# Designing a minibinder for a ketosteroid isomerase-like protein

The target is a ketosteroid isomerase-like protein from Actinomycetes.

Target sequence: MSEATDLQRRMFELIRNHDLDGPRAMYHPDYTYVGPDGTEESGPDAGVRAAETYTTAFPDLDFEVRAGYDCGAGTAVLELIVSGTHQQELAGVPATGRTIRAPYCNVIEVRDGKIYRERDYFDNLHLMNQLGATSLPQGTGA

Starting binder sequence: MALFVVRMGVGTILYLLSTGTPGERKENVEYAKKMIRNLIRGYRKYRRRRAGSSKITETDRKLKELAEFLAELLAELEAQ

Predicted complex (target, then binder):
């Protein structure tokens, strides 16, 4: 198991336990975070803000690892199922009490023993539909 | 306040304002207003934490633009 894969899994374990100081210590000073919409933010605080938003909204946030890939050159990919109960505001949506369960892909690049790059991939509309924040019925026939 | 989370909220707001039957549209507008107020409140908290900083970041600039857009949109919706 590679350093990159070990760091990635440790980061998610710390996040699910609401330890945000741990992930902050794992970020390279020049870390960047790319969210699912392609927006990039710089600095370790970006990663912490992203994690804090979800751990606050979903106090029971959990991650099931489906597959992990060591891609070489310090790059690792993790396929996850994210789950939780929506107990506080997220993205403007007031607490709904609804559960989420959604596929999620995380990519990191490691440099000097630190997480240097992080990119998240998940379907924003799917998440919002699970919270009931859209008017489109899921799975409705034509 | 993560930038992509705010953008996710903005996307949902715009979607709600553009969809639904006439009855659903009224509900969608009220829900959108609630979401807008929550995002503006979140931005005010972010701005207070950034007060006294000598450096304006790209995140600061982008969040300000989104908050200004949301404030204008809210004013338009409340005027209807």
């Amino acid at each position: 198991m590679s350093e990159a894969t070990d760091l990635q899994r440790r980061m998610f374990e710390l996040i699910r336990n609401h330890d945000l100081d741990g992930p902050r210590a794992m970020y390279h000073p020049d870390y960047t975070y790319v969210g699912p919409d392609g927006t990039e933010e710089s600095g370790p605080d970006a990663g912490v803000r992203a994690a804090e938003t979800y751990t606050t909204a979903f106090p029971d946030l959990d991650f099931e690892v489906r597959a992990g890939y060591d891609c070489g050159a310090g790059t690792a990919v993790l396929e996850l199922i994210v789950s939780g109960t929506h107990q506080q505001e997220l993205a403007g949506v007031p607490a709904t009490g609804r559960t989420i369960r959604a596929p999620y892909c995380n990519v990191i690049e490691v440099r000097d023993g630190k997480i240097y790059r992080e990119r998240d991939y998940f379907d924003n509309l799917h998440l919002m539909n699970q919270l009931g924040a859209t008017s489109l019925p899921q799975g409705t026939g034509a | 306040m993560a930038l992509f989370v705010v953008r996710m909220g903005v996307g949902t707001i715009l979607y709600l304002l553009s969809t639904g039957t006439p009855g659903e549209r009224k509900e969608n507008v009220e829900y959108a207003k609630k979401m807008i107020r929550n995002l503006i409140r979140g931005y005010r908290k972010y701005r207070r934490r950034r007060a006294g900083s000598s450096k304006i970041t790209e995140t600061d600039r982008k969040l300000k633009e989104l908050a200004e857009f949301l404030a204008e949109l809210l004013a338009e919706l409340e005027a209807q």

All structures and binding outcomes here come from computation, not from measurement.

## 1. Candidate V5I

With V5I, would you expect a stronger or weaker binder?

Result: Neither; predicted binding is comparable, so Val5 stays. In the binder's first helix, valine rests against target Thr53 and Ala91. The larger isoleucine also reaches target Tyr54 and Leu90, without clear benefit.

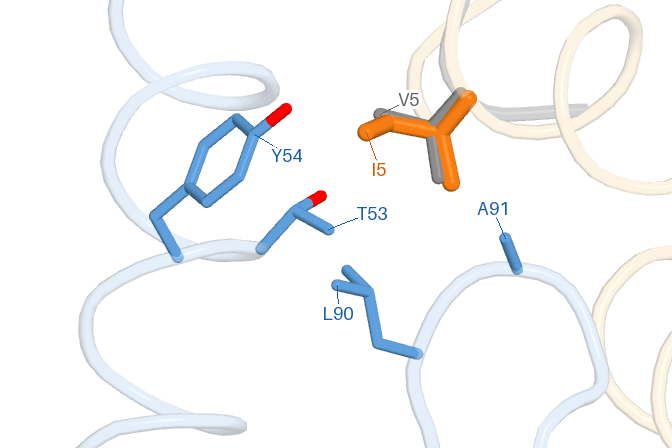
V5I near target Thr53, Tyr54, Leu90 and Ala91, with the old side chain gray, the new one orange and target residues blue. Throughout, dashed lines are the polar contacts of just the one model drawn; the text goes by what most predictions agree on, which may be fewer bonds.

## 2. Candidate M35K

Does M35K weaken or strengthen predicted binding?

Result: It weakens it greatly. Met35, in the binder's second helix, lies against target Gly92 and Val93, whereas the lysine variant cannot be placed reliably. A charge probably suits this nonpolar stretch of loop poorly.

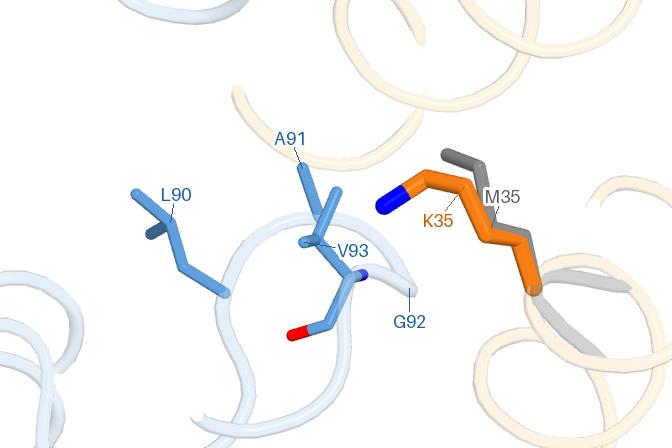
M35K overlaid on the earlier pose, beside target Leu90, Ala91, Gly92 and Val93.

## 3. Candidate N38S

How does modelled binding shift, if at all, with N38S?

Result: It shifts downward. The binder's second-helix Asn38 touches target Glu89 and Gly92 and hydrogen-bonds to the Gly92 backbone. Serine still touches Gly92 but seems too short to keep that bond. A backbone hydrogen bond from binder Met1 to target Arg49 also disappears.

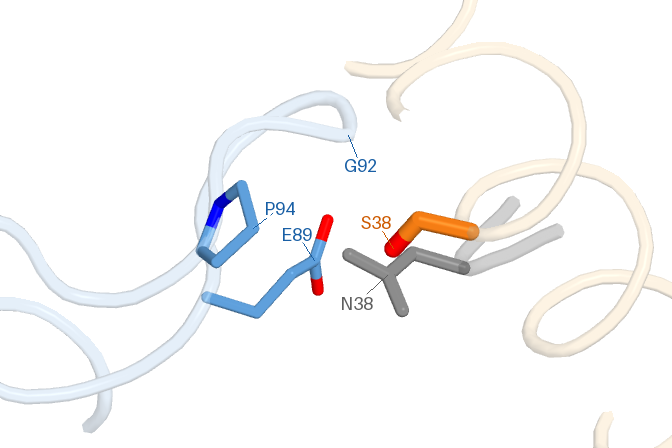
N38S beside target Glu89, Gly92 and Pro94.

## 4. Candidate M35D

Would M35D make a stronger or weaker binder?

Result: Much weaker, by prediction. No dependable bound arrangement emerges. Replacing methionine against target Gly92 and Val93 with a short, charged side chain plausibly sacrifices hydrophobic contact.

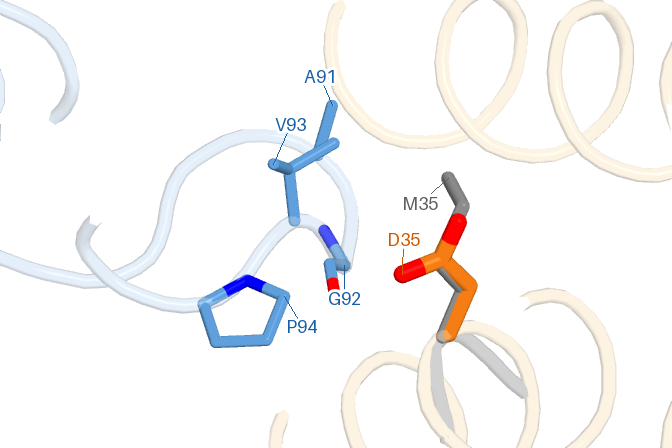
M35D superimposed on the earlier pose, near target Ala91, Gly92, Val93 and Pro94.

## 5. Candidate N38Y

Does N38Y weaken or strengthen binding to the target?

Result: It weakens predicted binding. Tyrosine keeps the contacts with target Glu89 and Gly92 and adds Pro94, but loses the hydrogen bond to the Gly92 backbone. Serine loses it too, suggesting that this bond matters more than added surface.

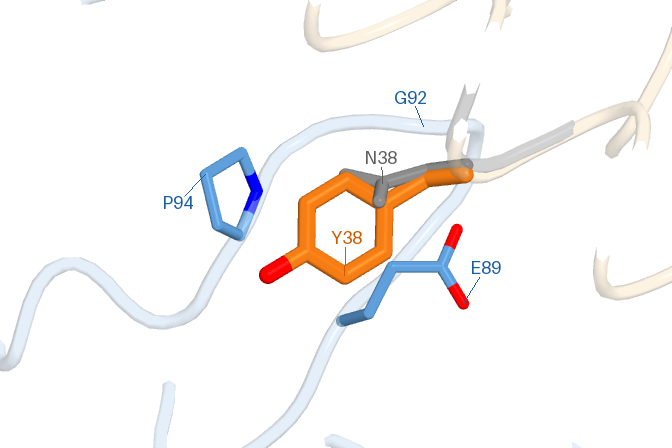
N38Y with target Glu89, Gly92 and Pro94.

## 6. Candidate L16E

Can you tell how binding shifts, if at all, with L16E?

Result: It is predicted to shift sharply downward. Leu16, in the binder's first helix, only grazes target Ala133, Thr134 and Ser135, and glutamate still brushes the first two. These faint contacts do not explain so large a loss.

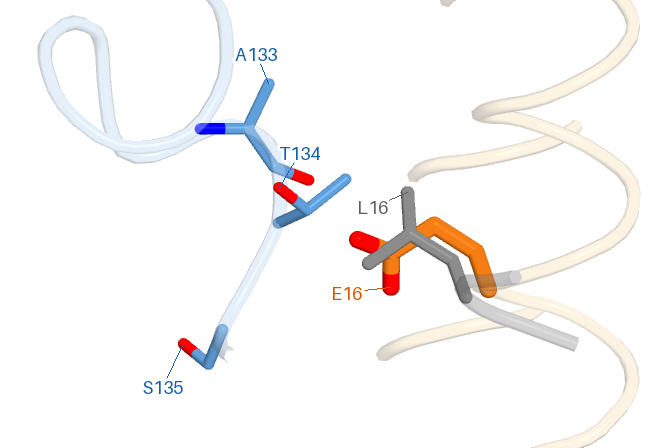
L16E near target Ala133, Thr134 and Ser135.

## 7. Candidate A2L

If A2L is made, is the binder stronger or weaker?

Result: Stronger in the prediction, and this becomes the best design so far. In the binder's opening loop, Ala2 touches target Arg49, while leucine meets target Glu41 and Ala50.

Binder Phe4 also changes partners, leaving target Tyr33, Ala50 and Tyr54 for Asp37 and Asn124. The gain may reflect leucine's own packing, this rearrangement, or both.

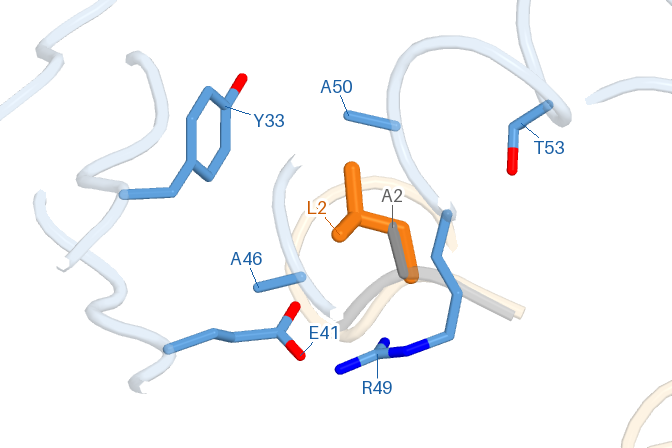
A2L among target Tyr33, Glu41, Arg49 and Ala50.

## 8. Candidate L39Y

Does L39Y weaken or strengthen binding of the A2L design?

Result: It greatly weakens predicted binding. The binder's second-helix Leu39 sits against target Ala91 and Gly92. With tyrosine, the binder's placement is uncertain, perhaps because the bulky ring cannot fit so near the target backbone.

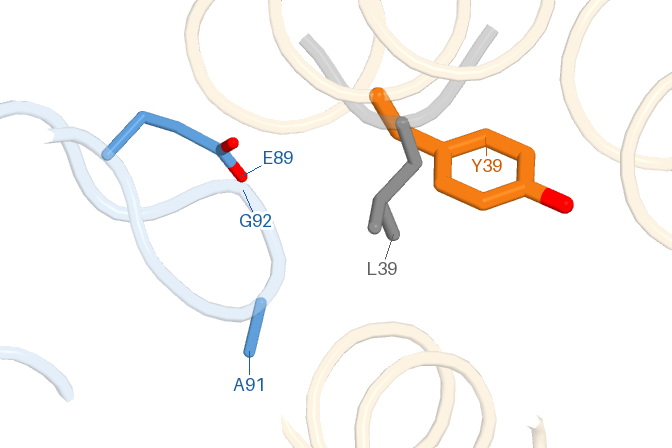
L39Y overlaid on the earlier pose, beside target Glu89, Ala91 and Gly92.

## 9. Candidate F4S

How does computed binding shift, if at all, with F4S?

Result: It shifts upward, so the best design so far now carries A2L and F4S. The binder's first-helix Phe4 contacts target Gly35, Pro36, Asp37, Phe122 and Asn124, whereas serine only skims the surface.

Meanwhile, binder Leu2 gains target Tyr33 and Arg49, and binder Val5 gains target Leu90. Removing the ring may let these neighbours settle more closely.

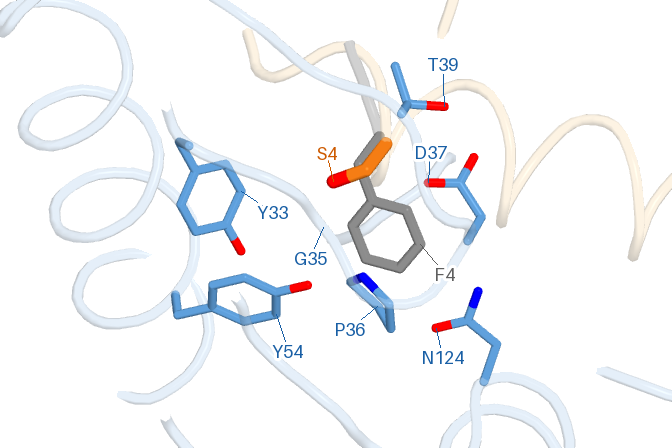
F4S near target Tyr33, Gly35, Pro36, Asp37 and Asn124.

## 10. Candidate M35E

Would adding M35E give a stronger or weaker binder?

Result: A far weaker one is predicted. Glutamate retains methionine's contact with target Gly92 but loses Val93. As with lysine and aspartate, a side chain that prefers water appears to be a poor replacement here.

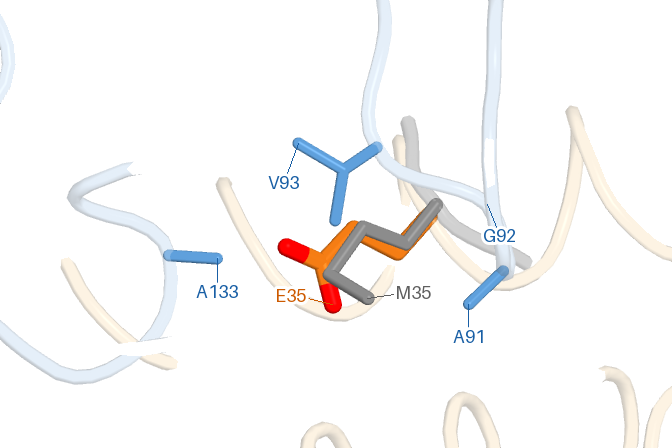
M35E beside target Ala91, Gly92, Val93 and Ala133.

## 11. Candidate G42D

Does G42D weaken or strengthen modelled binding?

Result: Neither; it holds steady, and glycine stays. Gly42, in the binder's second helix, has no lasting target contact. Aspartate puts a negative charge near target Glu89, yet any repulsion brings no clear net cost. Elsewhere, binder Glu24 gains target Gln138, and binder Val5 loses target Leu90.

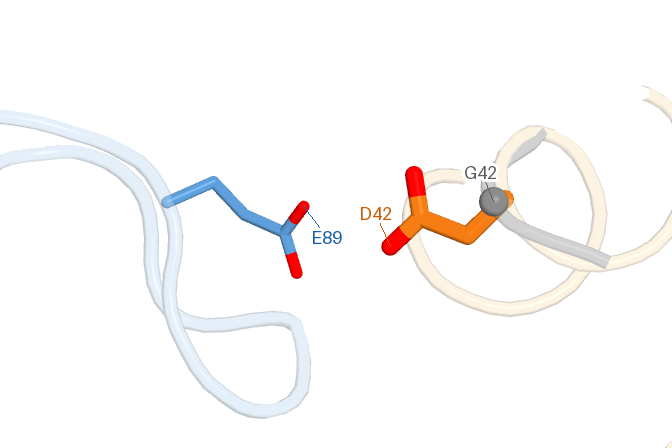
G42D near target Glu89.

## 12. Candidate M35S

Which way, if any, does binding shift with M35S?

Result: Predicted binding shifts steeply downward. Serine touches target Gly92 and hydrogen-bonds to its backbone but gives up Val93, while binder Val5 loses target Leu90. Since serine is uncharged, the likely problem shared by all four replacements is the loss of methionine's long, nonpolar side chain.

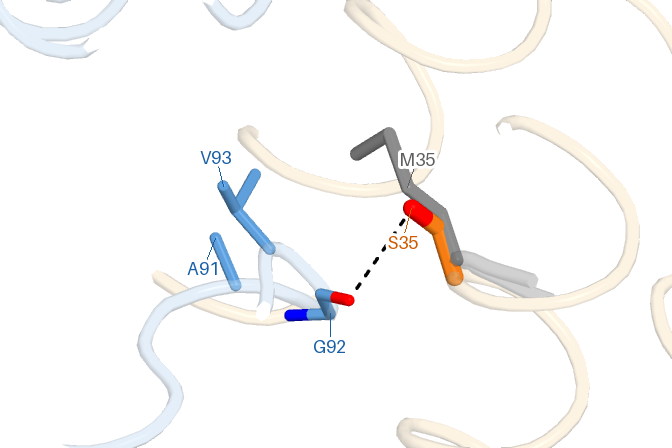
M35S with target Ala91, Gly92 and Val93.

## 13. Candidate L16I

With L16I, would you call the binder stronger or weaker?

Result: Neither; computed binding is comparable, and leucine is kept. Binder Leu16 now rests on target Thr134, whereas isoleucine merely brushes target Ala133. Set beside L16E, this suggests that nonpolar character matters more here than a particular contact.

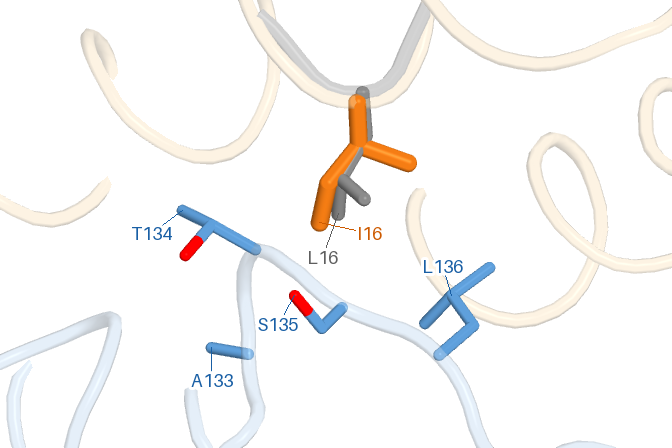
L16I near target Ala133, Thr134, Ser135 and Leu136.

## 14. Candidate L2K

Does L2K weaken or strengthen predicted binding?

Result: It weakens it. Lysine keeps leucine's contacts with target Tyr33, Arg49 and Ala50, adding a salt bridge to Glu41 and a hydrogen bond to the Ala46 backbone. Binder Ser4 also gains a backbone hydrogen bond to target Glu41.

However, binder Thr59 loses its bond to that glutamate, and binder Val5 and Met8 lose target Leu90 and Ala91, respectively. These losses, with the cost of stripping water from lysine, may outweigh the new bonds.

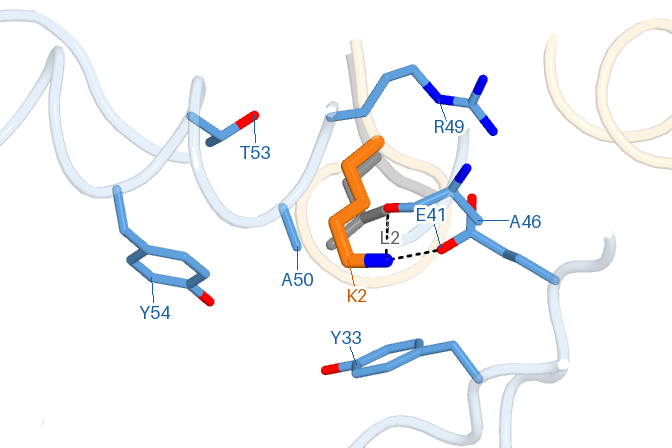
L2K among target Tyr33, Glu41, Ala46, Arg49 and Ala50.

## 15. Candidate L2S

Can you tell how binding shifts, if at all, with L2S?

Result: No clear shift is predicted, so Leu2 remains. Serine keeps target Ala50 but loses Tyr33 and Arg49. Leucine's extra contacts therefore seem dispensable, at least once the binder carries Ser4.

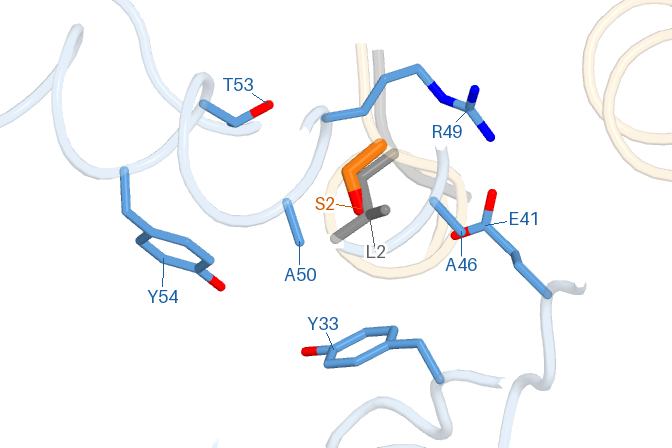
L2S beside target Tyr33, Arg49 and Ala50.

## 16. Candidate M8F

Would the M8F substitution make a stronger or weaker binder?

Result: Neither; modelled binding is similar, and methionine stays. The binder's first-helix Met8 meets target Ala91, Asn124, Leu127 and Met128. Phenylalanine keeps only Asn124 and Met128, and binder Thr12 loses target Met128 and Ala133. The broad hydrophobic ring may compensate for these losses.

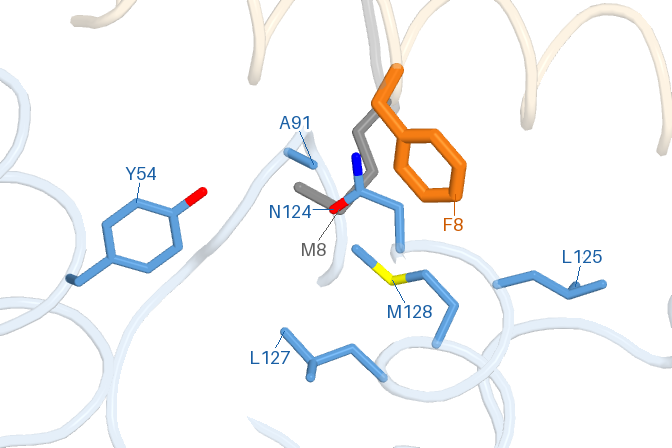
M8F among target Ala91, Asn124, Leu127 and Met128.

## 17. Candidate T12L

Does T12L weaken or strengthen binding to the target?

Result: Neither; predicted binding is steady, and threonine is retained. The binder's first-helix Thr12 touches target Met128 and Ala133, and leucine adds Thr134. Among other shifts, binder Tyr31 trades target Ala133 for Pro94, and binder Met8 loses target Leu127. Gains and losses appear to balance.

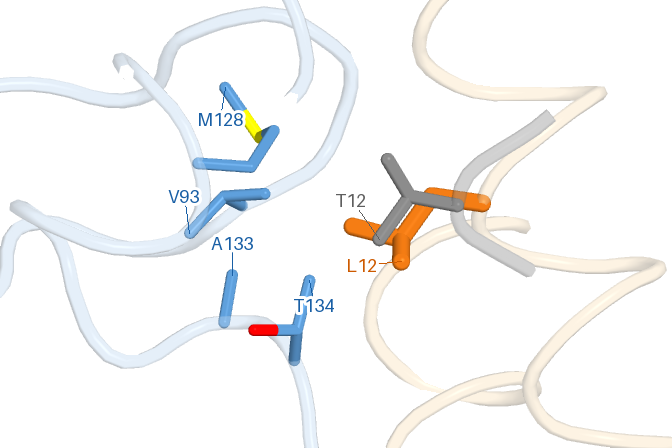
T12L near target Val93, Met128, Ala133 and Thr134.

## The final design

The best design overall carries A2L and F4S. It is predicted to bind far better than the starting design, and its interface is modelled with confidence.

Final binder sequence: MLLSVVRMGVGTILYLLSTGTPGERKENVEYAKKMIRNLIRGYRKYRRRRAGSSKITETDRKLKELAEFLAELLAELEAQ

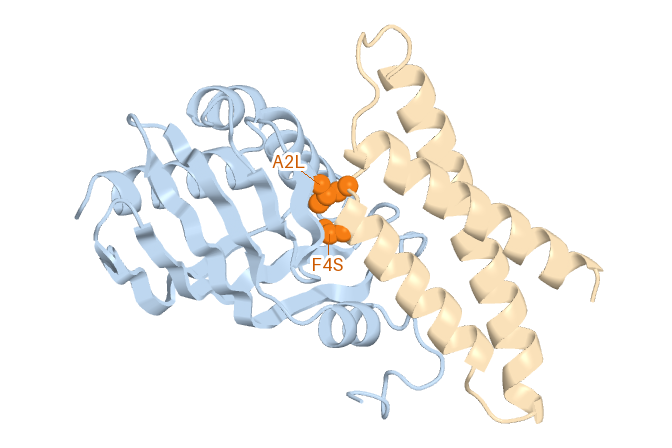
The final complex, with the target pale blue, the binder pale orange and the A2L and F4S side chains as orange spheres.

## What this target wants from a binder

Against the target loop from Glu89 to Pro94, the predictions favor close nonpolar packing and a well-placed hydrogen bond. Binder Met35 supplies a long hydrophobic side chain, Leu39 a moderately sized one, and Asn38 an amide that reaches the backbone of target Gly92.

Near the binder's N-terminus, they favor small serine over phenylalanine at position 4, accompanied by leucine or serine at position 2. Nonpolar residues suit binder positions 5, 8 and 16, with some freedom of shape.

The modelled interface also includes hydrogen bonds from binder Leu3's backbone and Thr59 to target Glu41, and salt bridges from binder Arg7 and Arg49 to target Asp37 and Glu52, respectively. No candidate substitutes these residues.

In the binder, the predictions argue against charged residues or serine at 35, serine or tyrosine at 38, tyrosine at 39, glutamate at 16 and lysine at 2. Extra contacts alone do not reliably improve predicted binding.